Biochemist: The binder covers a mostly helical surface of a PRD domain-containing protein from Bacillaceae, with hydrophobic side chains bordered by charged ones.

The target sequence is: MKYENLLNQYKSLWQNRQLITDENTPEQVLKMTIQRELLDENAHPRVRKSLYEKFYQAIKRINESTLVAEDKEELISIHIFLMEQLRK

The starting nanobody is: QVQLQESGGGLVQAGGSLRLSCAVSGSSFAIGDMGWYRQAPGKQREFVASIDIRGITKYRDSVKGRFTISRDNAKNTVYLQMNSLKPEDTAVYYCNADILDLSRGATRGEYWGQGTQVTVSS

Structural biologist: Structures and binding changes here are all computed, not measured. Numbering is sequential along each chain. The binder's CDR1 meets target K2, Y3 and F81, CDR2 lies against Q35, Q85 and L86, and CDR3 covers S77, I78 and F81 and pairs with the charges of E84 and K88.

Biochemist: Does binding get better or worse with A106→P, in CDR3?

Structural biologist: Better, most likely. Alanine only grazes target S77, whereas proline rests against E73, E74 and S77. Its ring may add contact while stiffening the loop. Binder R54 also gains a hydrogen bond to target L86's backbone, though binder D98 loses its salt bridge to target K88. This becomes the working design.

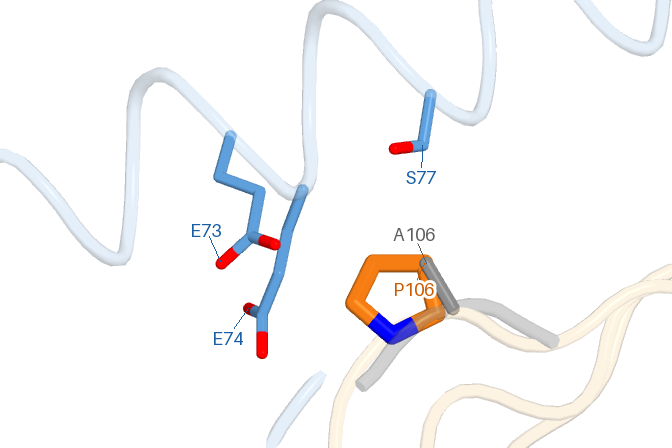
A106→P beside target E73, E74 and S77, with the old side chain gray, the new one orange and target residues blue. These views use one predicted model apiece and draw its polar contacts as dashes; the discussion ignores those that don't recur across predictions.

Biochemist: Is S28→D + A30→F, in CDR1, expected to keep, gain or lose binding?

Structural biologist: It is likely to lose binding, so we leave it. Position 28 still touches target K2. Alanine 30 meets target F81, and phenylalanine adds Y3, L30, K31 and I78, but R54's new hydrogen bond disappears. This step cannot separate the two edits.

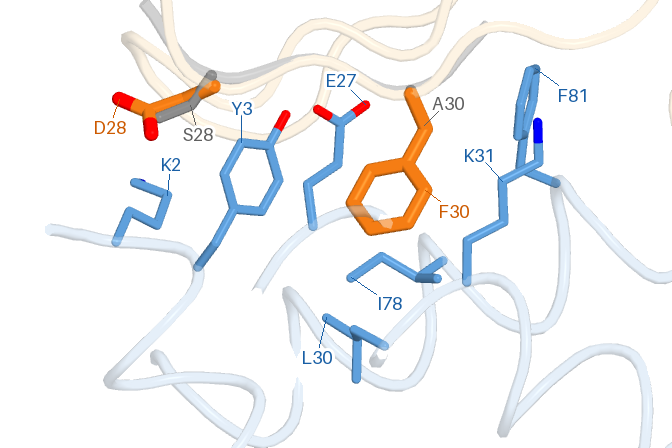
S28→D + A30→F with target K2, Y3, L30, K31, I78 and F81.

Biochemist: Is the interaction likely to be reinforced by I31→F, in CDR1?

Structural biologist: No, likely undermined, and isoleucine stays. It brushes target K31 and F81, while phenylalanine makes a backbone hydrogen bond to K31. Binder R71 also comes near that lysine, so repulsion may offset the gain.

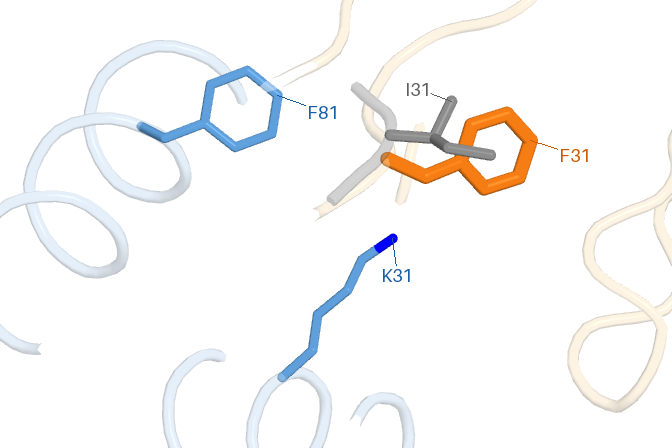
I31→F with target K31 and F81.

Biochemist: How does R108→E, in CDR3, compare with the working design?

Structural biologist: It probably underperforms by a wide margin and is dropped. Arginine lies against target F81 and forms a salt bridge with E84. The variant cannot be placed reliably, plausibly because two acids would now face each other.

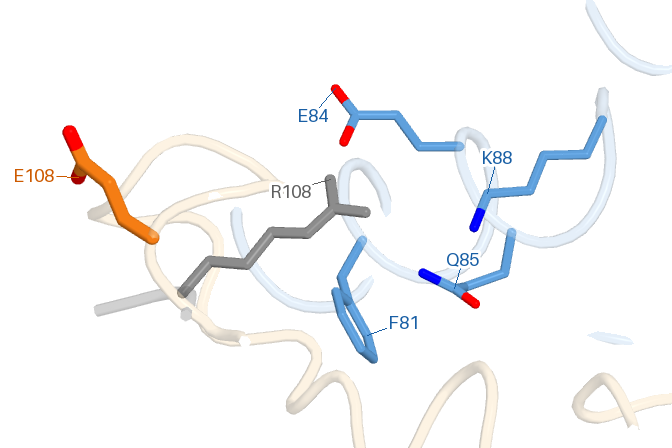
R108→E overlaid on the working design's pose, with target F81, E84, Q85 and K88.

Biochemist: Is F29→K, in CDR1, worse at binding?

Structural biologist: Yes, it is predicted to be far worse, so F29 stays. Lysine keeps the backbone hydrogen bond to target Y3 and adds a salt bridge to E27, but binder S28 and L102 lose touch with target K2. Phenylalanine may support the loop's shape in a way the new charge pair cannot replace.

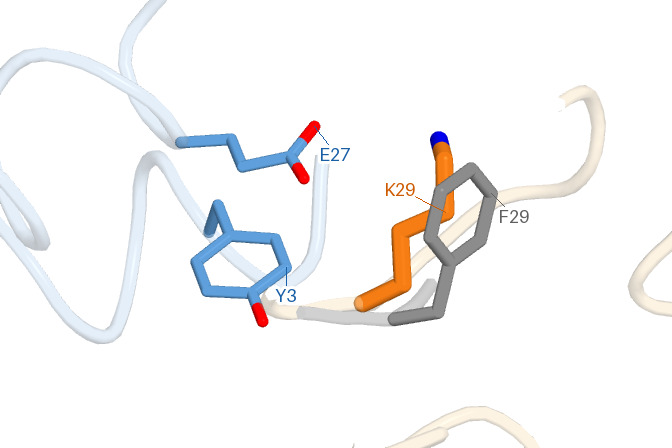
F29→K with target Y3 and E27.

Biochemist: Would A30→W count as affinity maturation?

Structural biologist: Yes, predicted affinity rises. Where alanine reaches only target F81, tryptophan spreads across L30, K31, I78, F81 and L82, apparently filling a hydrophobic hollow between helices. Binder F29's backbone gains a hydrogen bond to target K31, and framework N76 gains one to target E27, although binder L102 leaves target K2 and Y3. W30 joins P106 in the working design.

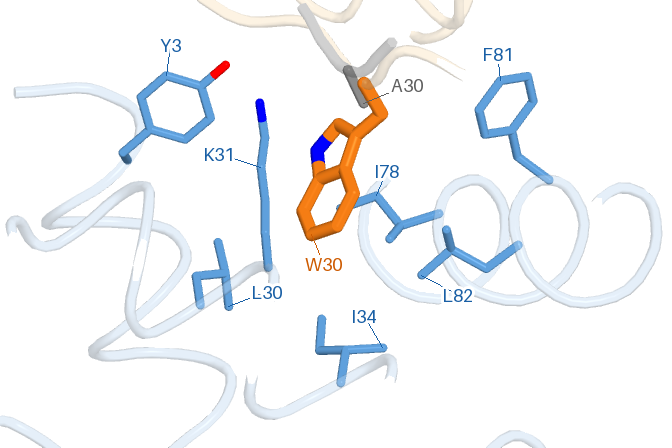
A30→W among target L30, K31, I78, F81 and L82.

Biochemist: Better or worse with R54→W + P106→N, in CDR2 and CDR3?

Structural biologist: Much worse, most likely, and neither is kept. The pair removes the arginine that bonds to target L86 and the proline resting on E73, E74 and S77. No dependable arrangement emerges, and either edit could be responsible.

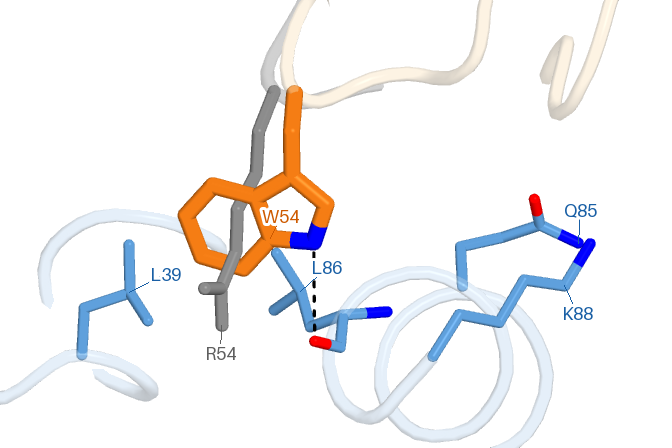
R54→W with target L39, Q85, L86 and K88.

Biochemist: Should W30→V keep, gain or lose binding?

Structural biologist: It is likely to lose a great deal, so tryptophan stays. Valine retains target I78 and F81 but misses L30, K31 and L82, and the hydrogen bonds gained with W30 vanish. It seems too small to span the hollow.

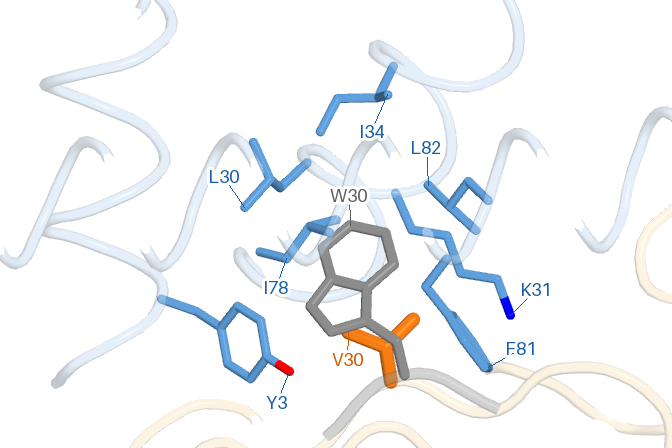
W30→V among target L30, K31, I78, F81 and L82.

Biochemist: Does L100→I, in CDR3, reinforce the interaction?

Structural biologist: No, it likely undermines it, and leucine is retained. Both touch target S77 and F81, but isoleucine loses I78. Binder D98 also trades a hydrogen bond with target Q85 for a salt bridge with K88. These side chains are isomers, so the branch position probably matters.

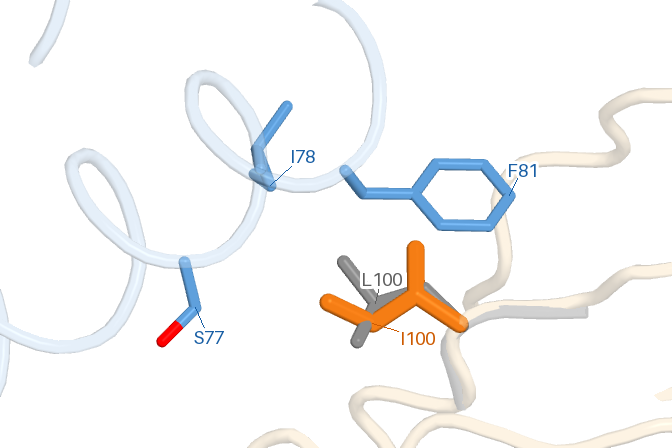
L100→I with target S77, I78 and F81.

Biochemist: How does R54→Q compare?

Structural biologist: It probably underperforms the working design, which keeps arginine. Glutamine still lies against target L86 but loses the hydrogen bond to its backbone, perhaps because it is shorter and uncharged.

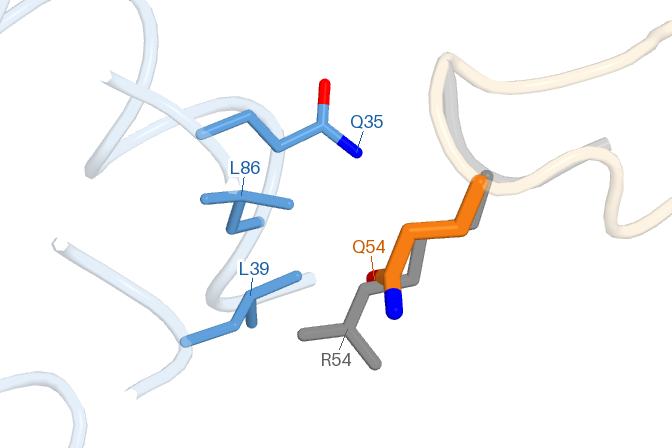
R54→Q with target Q35, L39 and L86.

Biochemist: Is W30→L a worse binder?

Structural biologist: Yes, far worse in the prediction, and it is set aside. Like valine, leucine keeps target I78 and F81 while losing the rest of tryptophan's reach and the accompanying hydrogen bonds. Hydrophobicity alone appears insufficient without the broad ring.

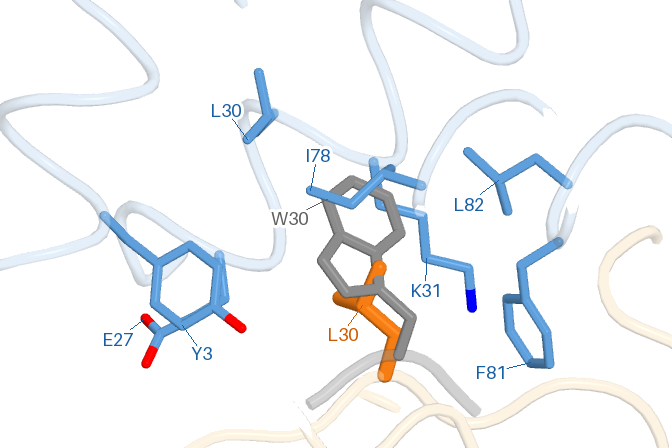
W30→L among target Y3, L30, K31, I78, F81 and L82.

Biochemist: Would S28→A + I99→V, in CDR1 and CDR3, mature affinity?

Structural biologist: Yes, it is expected to. Serine touches target K2, and alanine adds Y3, whose ring may suit a methyl group. Position 99 only skims target F81 before and after. The visible change is at 28, but the credit cannot be divided. Both enter the working design.

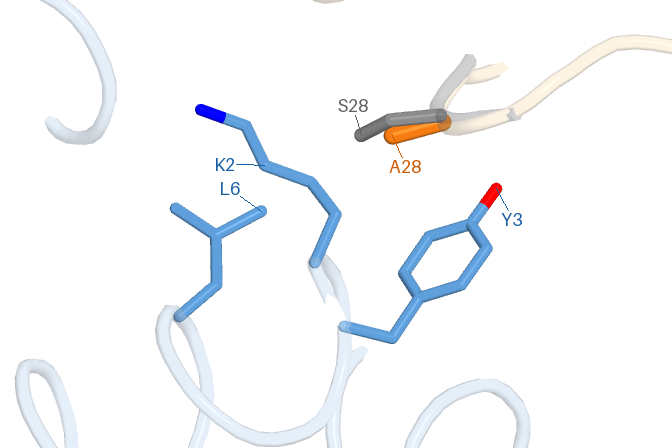
S28→A with target K2, Y3 and L6.

Biochemist: Does binding get better or worse with A28→D?

Structural biologist: Much worse, most likely, so alanine stays. Aspartate keeps target K2 but loses Y3, and binder W30 loses a contact with target L6. Despite the nearby lysine, no salt bridge appears. The acid may also have contributed to the earlier loss with S28→D + A30→F.

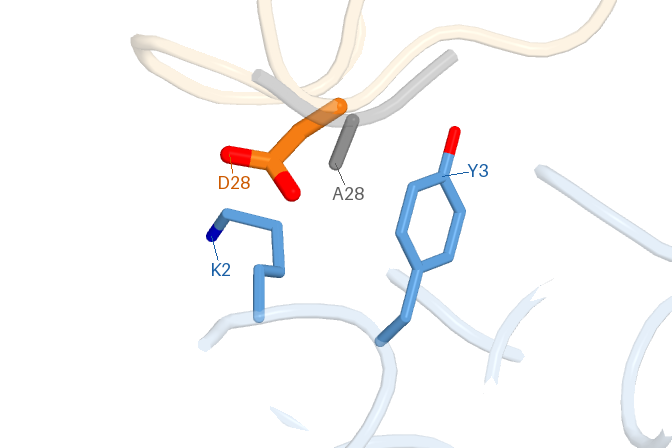
A28→D with target K2 and Y3.

Biochemist: Is V99→W + P106→S expected to keep, gain or lose binding?

Structural biologist: It is likely to lose heavily and is not carried forward. Valine scarcely meets target F81, while proline rests on E73 and S77. The variant has no trustworthy placement. Crowding at 99 or a looser loop could each contribute.

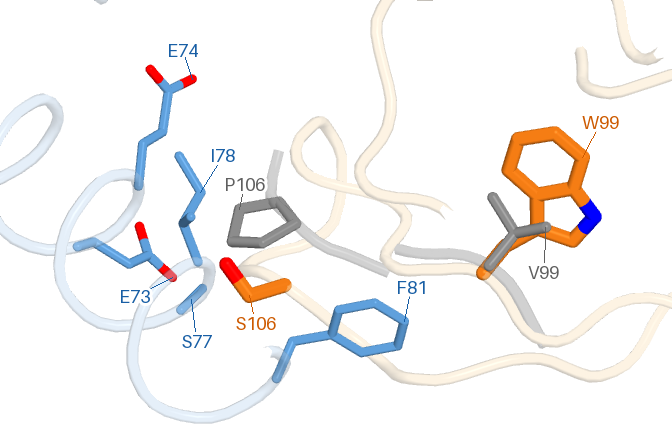
V99→W + P106→S overlaid on the working design's pose, with target E73, E74, S77, I78 and F81.

Biochemist: Is V99→M likely to reinforce the interaction?

Structural biologist: No, it likely undermines it severely, and valine remains. Again the binder cannot be placed with confidence. Valine's marginal contact with target F81 does not explain this. Perhaps CDR3 needs a side chain branched near the backbone here, as in valine and isoleucine.

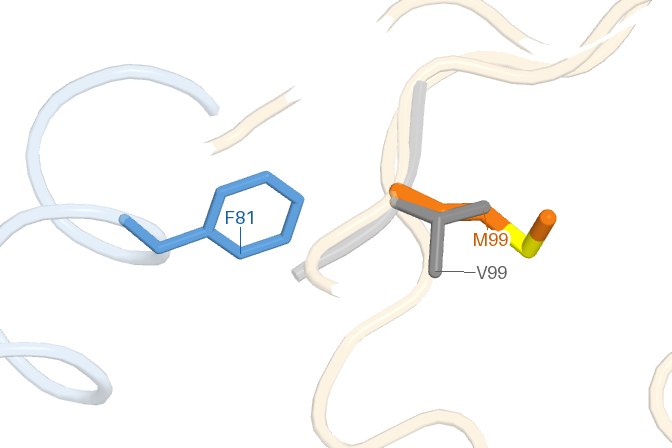
V99→M overlaid on the working design's pose, with target F81.

Biochemist: How does F29→K + L100→I compare with the working design?

Structural biologist: It probably underperforms badly, and neither is adopted. Position 29 keeps its backbone bond to target Y3 but loses the one to K31, and position 100 again loses target I78. Binder N76's bond to target E27 also goes. Each edit was unfavorable alone, and combining them brings no rescue.

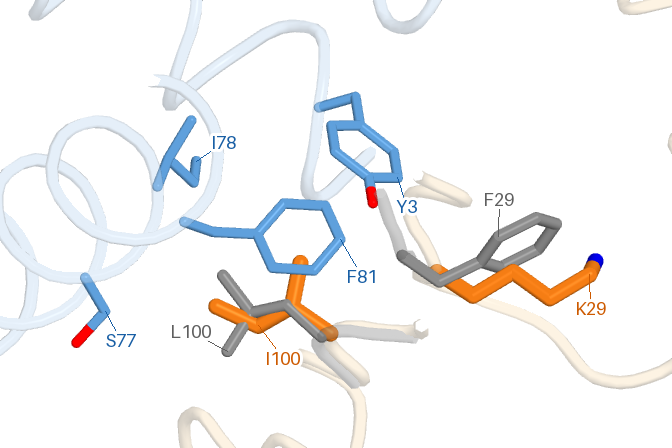
F29→K + L100→I with target Y3, S77, I78 and F81.

Biochemist: Which design is best overall?

Structural biologist: The one carrying S28→A + A30→W + I99→V + A106→P. It is predicted to bind far better than the start, with a confidently modelled interface.

Its sequence is: QVQLQESGGGLVQAGGSLRLSCAVSGSAFWIGDMGWYRQAPGKQREFVASIDIRGITKYRDSVKGRFTISRDNAKNTVYLQMNSLKPEDTAVYYCNADVLDLSRGPTRGEYWGQGTQVTVSS

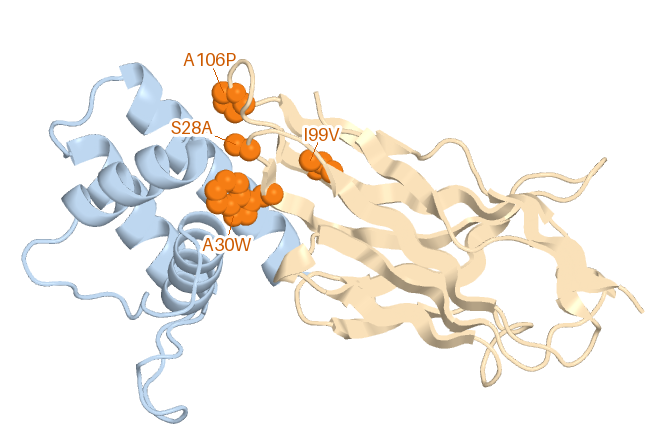
The final complex, with the target pale blue, the binder pale orange and side chains that differ from the start as orange spheres.

Biochemist: What does this target want from a binder?

Structural biologist: The predictions favor a hydrophobic center around target I78 and F81, covered by a broad tryptophan at binder position 30 and a leucine at 100. At the edges they favor proline at 106 against target E73 and S77, arginine at 108 opposite target E84, and arginine at 54 beside target L86, although its hydrogen bond is absent from the final model. Binder D33 and D98 supply polar contacts to target Q85, and D33 also pairs with K88, though neither aspartate was varied.

They also favor alanine at 28 together with valine at 99, and retaining F29 and I31. They argue against acids at 28 or 108, lysine at 29, smaller aliphatic side chains in place of W30, isoleucine at 100 and methionine at 99.